# Nanobody design against competence protein ComA

The target was competence protein ComA from Gammaproteobacteria, possibly a single domain of it.

Target sequence: MTLTPEMINQRDTNNLPGLMGMKVLELVPKHAKLSLEVRPDLLAINGFLHGGTVVSLADTAAGYGCMATLPESAEAFTTIELKCNMMGTAREGTVSCVATCLHAGRTTQVWESVVTNDTTDKVIAKFTCTQMVLYPR

Starting nanobody, numbered sequentially along the chain: DVQLVESGGGVVQPGGSLRLSCVASGYTVSSSKNGWYRQAPGKEREKVAHISLLDATSYADSAKGRFTISRDESKNTVYLQMNSLRPEDTAAYYCRAFVAEDGQVYWGQGTLVTVSS

A model of the two together, with the target as the first chain:
């Protein structure tokens, strides 16, 4: 079974990825790439892209990657831990996020997301998370 | 309280179509993996279709190209559109949901589909 960028990008915009305007560019097992346009309503009060927006993008990329990487017998997943190191900023243009699977077991997956300022080509965040894969009890 | 209520079954001629509905309560259909299963007389219950988070779908070989699973979040309802029906599709059809909050699978009571000439 295959998730495609087109399927996800056509979803209802009443959830956080749609609200923020995230677009899926690539999605295959163990890999996801998303983009986000920097808008004034996504900025923190200091005029730079809000750290929460960056975390949201990184988490969403890892989540979509996890979904594309679930075993057929899995029912769902949930995030049990995440960490994000902010290393740069953005004020305008686009940011992109590449999520890469570091581990895909039966019951857990570990993902890394790297967020890049597309204007400067600098990495602005590194994110890791652990997903718990859910099965019927 | 999680409940799944199927409807839309009935008697139809070969080549016909039916749309099954599963109205859910006690959880949100978009937040879990949902599916349709069927059980013909004298046979074991078998998967027909699943729809997961983000609307990824999978189908049994016997259903591919003829059946479509979908859902409508505004109505908290999961659908099975069945086209080009054949006598071998005759079965009781059951809605299935996995609810992550308690880790349990829930079933509806079923709706009967009969395909006969």
């Amino acid at each position: 079974m295959t998730l495609t960028p087109e399927m996800i990008n056509q979803r209802d915009t009443n959830n956080l990825p749609g609200l923020m305007g995230m677009k899926v560019l690539e999605l295959v097992p163990k890999h996801a790439k998303l983009s986000l346009e920097v808008r004034p309503d996504l900025l923190a009060i200091n005029g730079f892209l809000h750290g929460g927006t960056v975390v949201s993008l990184a988490d969403t990329a890892a989540g979509y990657g996890c979904m594309a990487t679930l075993p057929e017998s899995a029912e769902a997943f949930t995030t049990i831990e995440l960490k994000c190191n902010m290393m740069g900023t953005a004020r305008e243009g686009t940011v992109s996020c590449v999520a890469t699977c570091l581990h895909a077991g039966r019951t857990t997956q570990v993902w890394e997301s790297v967020v890049t300022n597309d204007t400067t080509d600098k990495v602005i965040a590194k994110f890791t998370c652990t997903q718990m894969v859910l099965y019927p009890r | 309280d999680v409940q799944l209520v199927e409807s839309g079954g009935g008697v139809v001629q070969p080549g016909g179509s039916l749309r099954l509905s599963c109205v859910a309560s006690g959880y949100t259909v978009s937040s879990s993996k949902n599916g349709w299963y069927r059980q013909a007389p004298g046979k074991e219950r078998e998967k027909v279709a699943h729809i997961s988070l983000l609307d990824a779908t999978s189908y049994a070989d016997s259903a591919k190209g003829r059946f479509t699973i979908s859902r409508d979040e505004s109505k908290n309802t999961v659908y099975l559109q069945m086209n080009s029906l054949r006598p071998e599709d005759t079965a009781a059809y059951y809605c299935r949901a996995f609810v992550a909050e308690d880790g349990q699978v829930y079933w509806g009571q079923g709706t009967l589909v009969t395909v006969s000439s």

All structures and binding changes here were predicted by computer, not measured.

## The CDR loops and the target's helices and tail

Round 1 made two swaps in the binder, K to H at position 33 in CDR1 and L to F at position 54 in CDR2. K33 had hydrogen-bonded to the backbone of target E72 and A74 and rested against E75, while L54 touched target I8, R11, Y64 and M67. The variant ranked far worse, and the starting design remained the reference. No reliable complex emerged. A shorter, mostly neutral histidine may have been unable to replace the lysine's hydrogen bonds, but this round could not separate the swaps.

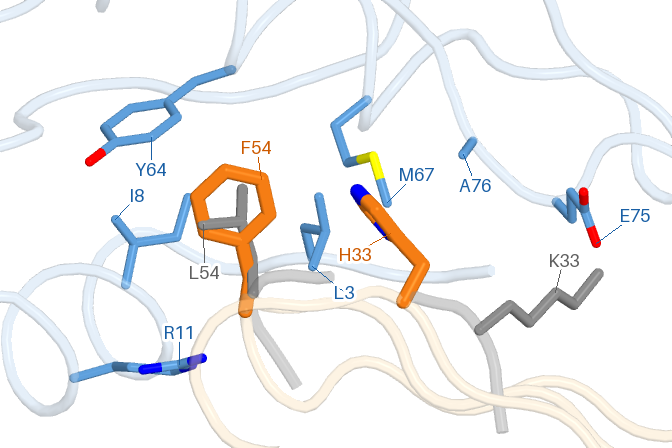
Swaps K to H at 33 and L to F at 54 near target I8, R11, Y64, M67 and E75, with old side chains gray, new ones orange and target residues blue. Only one of the repeated predictions is pictured each time, with dashes for its possible hydrogen bonds; the text follows the consensus of the predictions, so the two can differ.

Round 2 swapped G to E at position 103 in CDR3, where the glycine had formed a backbone-to-backbone hydrogen bond with target R137. Predicted binding was essentially unchanged, and the swap was dropped. E103 kept that bond and added packing and a salt bridge with R137, while binder S58 lost contact with target M1. A salt bridge at the end of a chain is probably exposed to water and worth little.

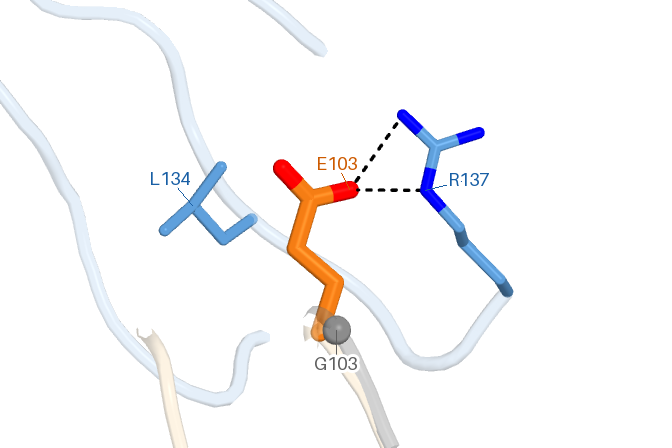
G to E at 103, with target L134 and R137.

Round 3 tried L to F at position 54 alone, replacing the leucine that lay against target I8, R11, Y64 and M67. This scored above the starting design and became the reference. F54 kept those neighbors and also reached target L3 and D12, although binder A56 and S58 lost their contacts with target L3 and M1. The larger ring probably filled this mostly hydrophobic pocket more fully. The result also pointed to H33 as the problem in round 1.

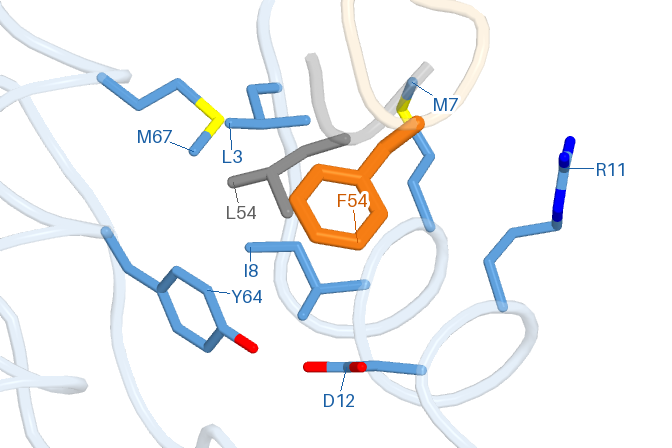
L to F at 54 among target L3, I8, R11, D12, Y64 and M67.

## CDR3 along the target's strands

Round 4 combined S to N at position 32 with A to R at position 100. S32 had no lasting contact with the target, and A100 only grazed target L134. The calculation favored the pair, and both swaps were carried forward. N32 still made no steady contact, whereas R100 hydrogen-bonded to the backbone of target F77. A long side chain reaching a strand's backbone was a plausible source of the gain, though neither swap was tested alone.

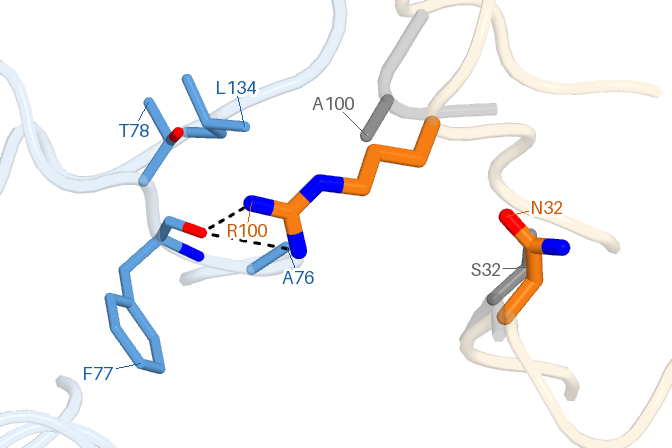
A to R at 100 and S to N at 32, with target A76, F77, T78 and L134.

In round 5 the swaps were D to T at position 102 and G to R at position 103. D102 had brushed target R137, and G103 held the backbone hydrogen bond to it. Predicted binding improved, giving a new reference. T102 remained marginal, while R103 kept the bond and lay against target L134 and R137. The added packing may have outweighed having two positive charges close together, but the loss of the aspartate could also have mattered.

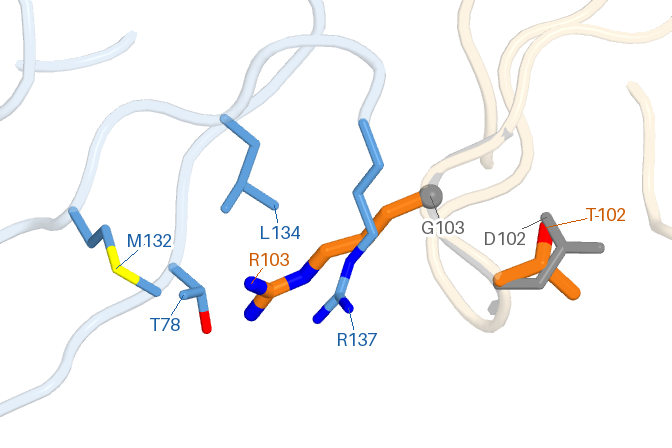
G to R at 103 and D to T at 102, with target T78, M132, L134 and R137.

## The helical pocket and the patch around target E75

Round 6 paired F to Q at position 54 with F to W at position 98. F54 had sat among target L3, I8, R11, Y64 and M67, and F98 against target E75 and P136. The variant scored far below the reference and was discarded. The model could not place it with confidence. Glutamine may have been too polar for the pocket, or tryptophan too bulky for the surface by P136.

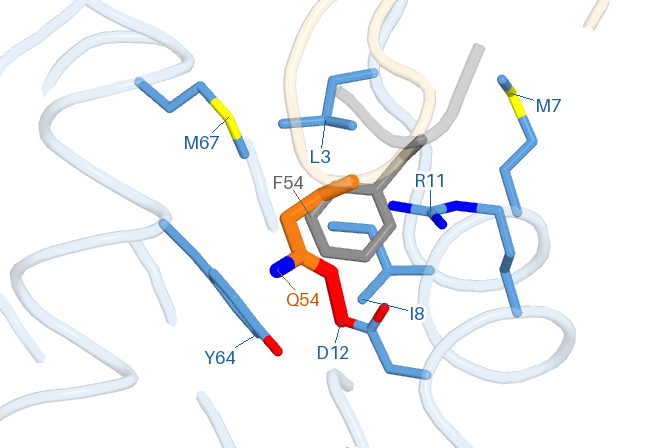
F to Q at 54, with target L3, I8, R11, Y64 and M67.

Round 7 swapped F to W at position 54, in the same pocket, and R to I at position 96, where the arginine had formed a salt bridge with target E75. This pair was strongly disfavored by the calculation, so the reference stood. Again the binding mode was uncertain. Isoleucine could not pair with the glutamate, and tryptophan may have overfilled the pocket; either could have been responsible.

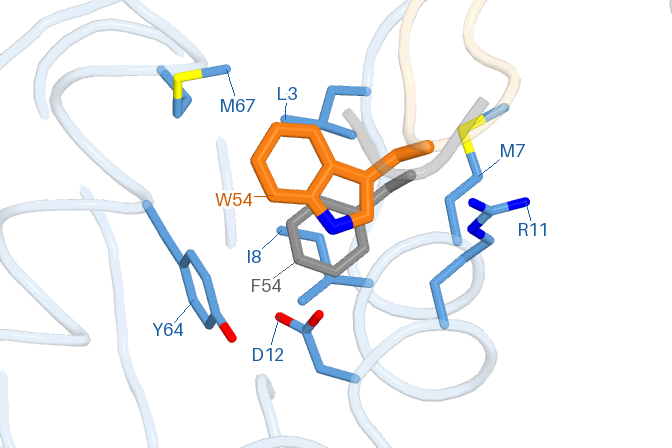
F to W at 54, with target L3, I8, R11, Y64 and M67.

Round 8 changed L to Y at position 53 and F to V at position 54. L53 had leaned on target M67, next to the pocket-filling F54. The design ranked far worse and was set aside. Y53 kept M67 and gained a backbone hydrogen bond to target R11, and binder A56 picked up target M1 and L3. V54, however, touched only L3 and M67, losing I8, R11 and Y64. Valine was probably too short for the pocket, although the tyrosine may have contributed.

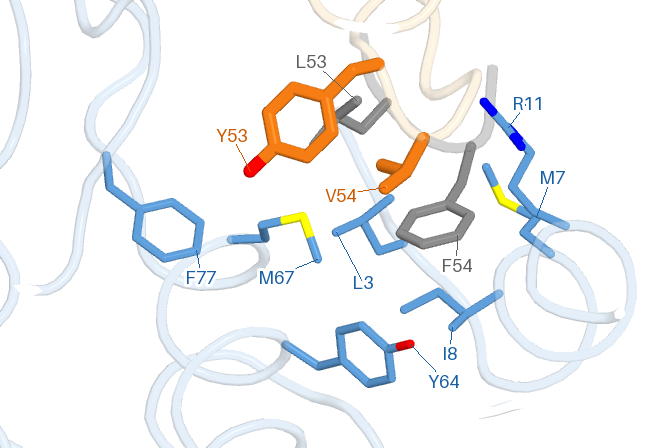
F to V at 54 and L to Y at 53, with target L3, I8, R11, Y64, M67 and F77.

## The rim and the charged residues of CDR3

Round 9 introduced T to I at position 57 and R to K at position 100. T57 had made glancing contact with target M1, and R100 bonded to the backbone of target F77. The variant scored level with the reference and was not kept. I57 settled against M1, K100 preserved the F77 bond while touching target T78 and L134, and binder K33 gained a salt bridge with target E75. Either long, basic side chain seemed able to serve at position 100, and the extra contacts brought no net gain.

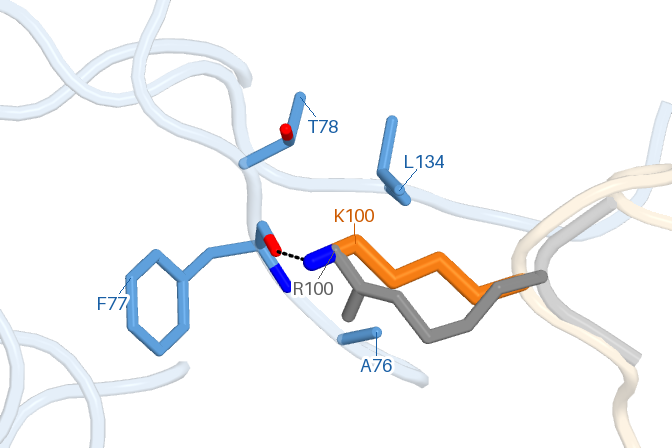
R to K at 100, with target A76, F77, T78 and L134.

Round 10 tested Q to R at position 104, which had no persistent target contact. Predicted binding stayed about the same, as did the reference. R104 did not engage the target either, which likely explained the indifference. The salt bridge between binder K33 and target E75 appeared again, without evident benefit.

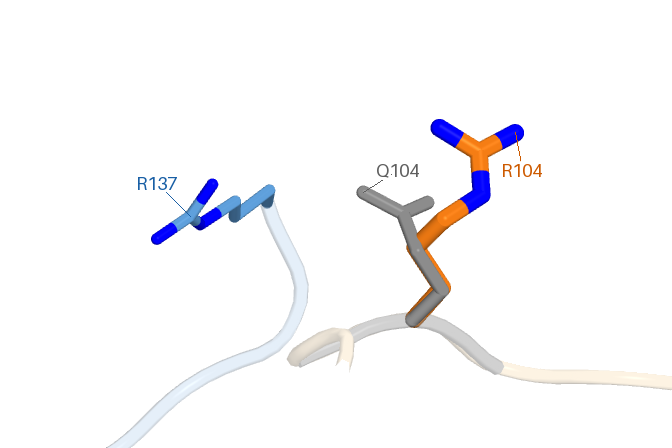
Q to R at 104, with target R137.

Round 11 brought together R to K at position 96 and T to I at position 102. R96 had been paired with target E75, and T102 had just skimmed target R137. The swaps were predicted to impair binding severely and were dropped. K96 still formed the salt bridge and I102 stayed peripheral, though binder K33 no longer rested on E75. These small differences did not explain so large a drop. Arginine's broader charged group may have mattered, or the isoleucine may have disturbed the loop.

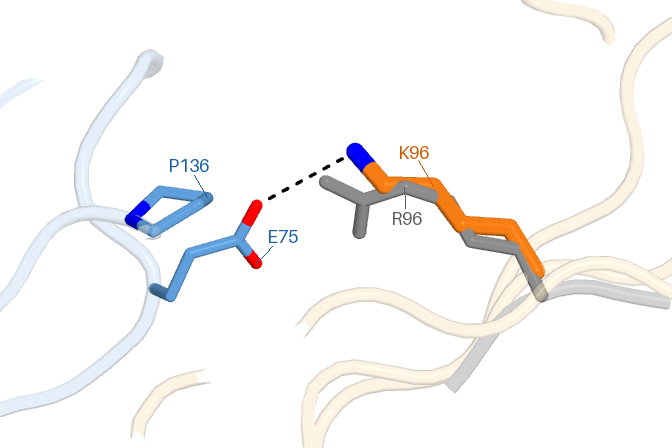
R to K at 96, with target E75 and P136.

## CDR2 and the two ends of the target

Round 12 swapped S to M at position 52 and F to L at position 54. S52 had made no steady target contact, while F54 touched target L3, I8, R11, Y64 and M67. The pair ranked better and became the reference. M52 reached target M1 and M67, and L54 held the pocket contacts apart from M67. Binder A56 gained target M1 and L3, and binder K33 regained its hydrogen bond to the backbone of target E72. Since leucine had ranked below phenylalanine when position 52 was serine, the methionine probably helped, covering M67 and spreading the hydrophobic contact along CDR2.

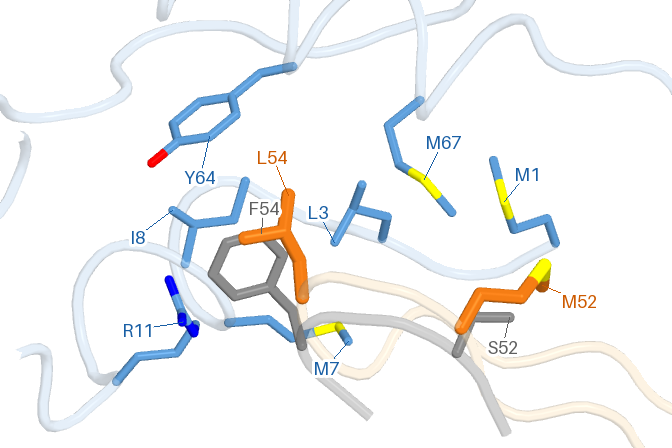
F to L at 54 and S to M at 52, with target M1, L3, I8, R11, Y64 and M67.

Round 13 tried D to G at position 55 and R to L at position 103. D55 by then only grazed target T2 and M7. R103 lay against target R137 and hydrogen-bonded to the backbones of Y135 and R137. The calculation showed no real preference, and the reference was retained. G55 stayed marginal, and L103 kept the R137 backbone bond and packing, shedding both the Y135 bond and the charge repulsion. Binder K33 lost its bond to target E72, and M52 its contact with target M1. Losses and gains may have cancelled; a positive charge at 103 did not appear essential.

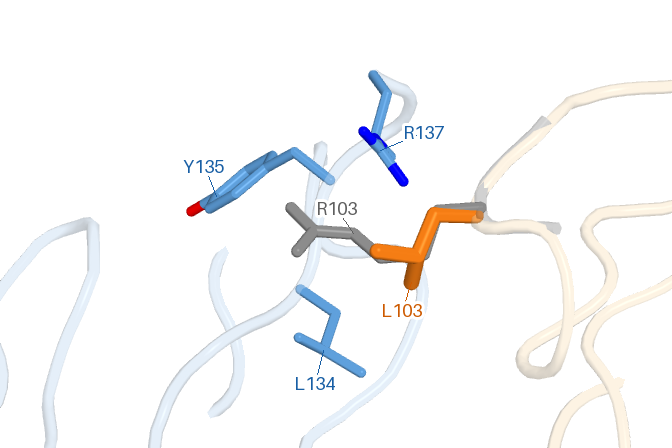
R to L at 103, with target L134, Y135 and R137.

Round 14 made the swaps H to F at position 50 and T to G at position 102. H50 had hydrogen-bonded to target E72, and T102 lightly touched target R137. Predicted binding was effectively unchanged, so neither was adopted. F50 rested against E72 in place of the hydrogen bond, and G102 remained at the fringe. Neither the bond nor the threonine side chain seemed critical.

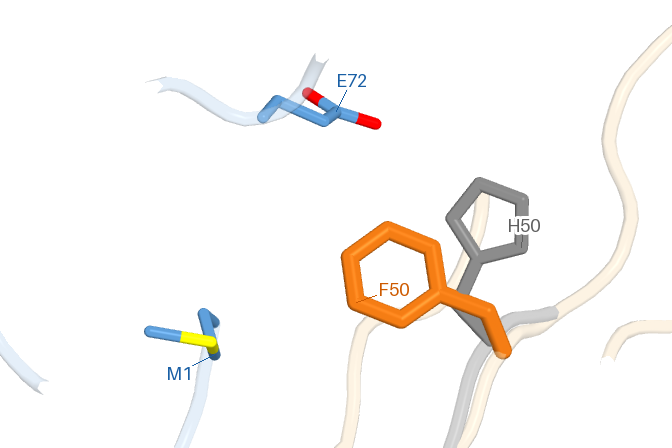
H to F at 50, with target M1 and E72.

Round 15 combined F to L at position 98 with R to E at position 103. F98 had covered target E75, Y135 and P136, and R103 had engaged Y135 and R137. The variant scored far below the reference and was not kept. Its position on the target could not be modelled reliably. Glutamate at 103 had been tolerated in round 2, so suspicion fell on the loss of the flat ring at 98, though the surrounding design had changed since then.

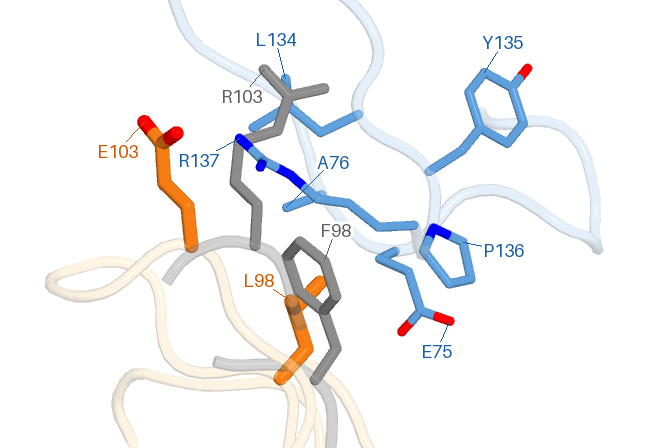
F to L at 98 and R to E at 103, with target E75, L134, Y135, P136 and R137.

Round 16 swapped L to I at position 53 and L to F at position 54. L53 had touched target M67, and L54 target L3, I8, R11 and Y64. Predicted binding was reduced, and the reference stayed. I53 kept M67 and F54 added target D12 and M67, but binder M52 lost its contact with M67. The ring that helped in round 3 may now have competed with the methionine for space, or the branched isoleucine may have shifted the loop.

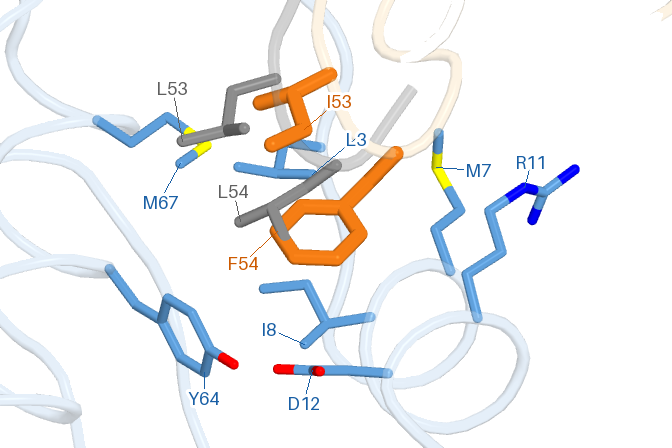
L to F at 54 and L to I at 53, with target L3, I8, R11, D12, Y64 and M67.

## The whole interface

The best design came from round 12 and ranked far better than the start, with a confidently predicted interface. It carried N32, M52, R100, T102 and R103, and position 54 had returned to leucine.

Final sequence: DVQLVESGGGVVQPGGSLRLSCVASGYTVSSNKNGWYRQAPGKEREKVAHIMLLDATSYADSAKGRFTISRDESKNTVYLQMNSLRPEDTAAYYCRAFVRETRQVYWGQGTLVTVSS

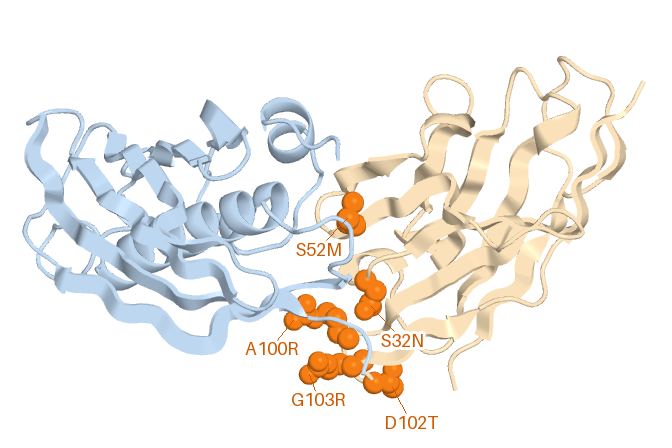
The final complex, with the target pale blue, the binder pale orange and side chains that differ from the start as orange spheres.

The predictions favored a hydrophobic CDR2 against target M1, L3, I8, Y64 and M67. Binder position 54 suited leucine or phenylalanine depending on its neighbors, and the best combination was M52, L53 and L54. Variants with glutamine, valine or tryptophan at 54 all ranked far worse, each alongside a second swap.

Around target E72 to P136, the predictions favored keeping binder K33 for backbone hydrogen bonds, R96 for the salt bridge with E75, and F98 against Y135 and P136. Every variant that altered one of these fell sharply, even with a conservative swap, although none was altered alone. Position 100 did well with arginine or lysine reaching the backbone of target F77.

Position 103 held its backbone bond to target R137 with varied side chains, and positions 50, 55, 57 and 104 tolerated the swaps tried. Extra contacts at the rim did not by themselves improve predicted binding. The calculation favored filling the helical pocket without crowding it, while leaving K33, R96 and F98 in place.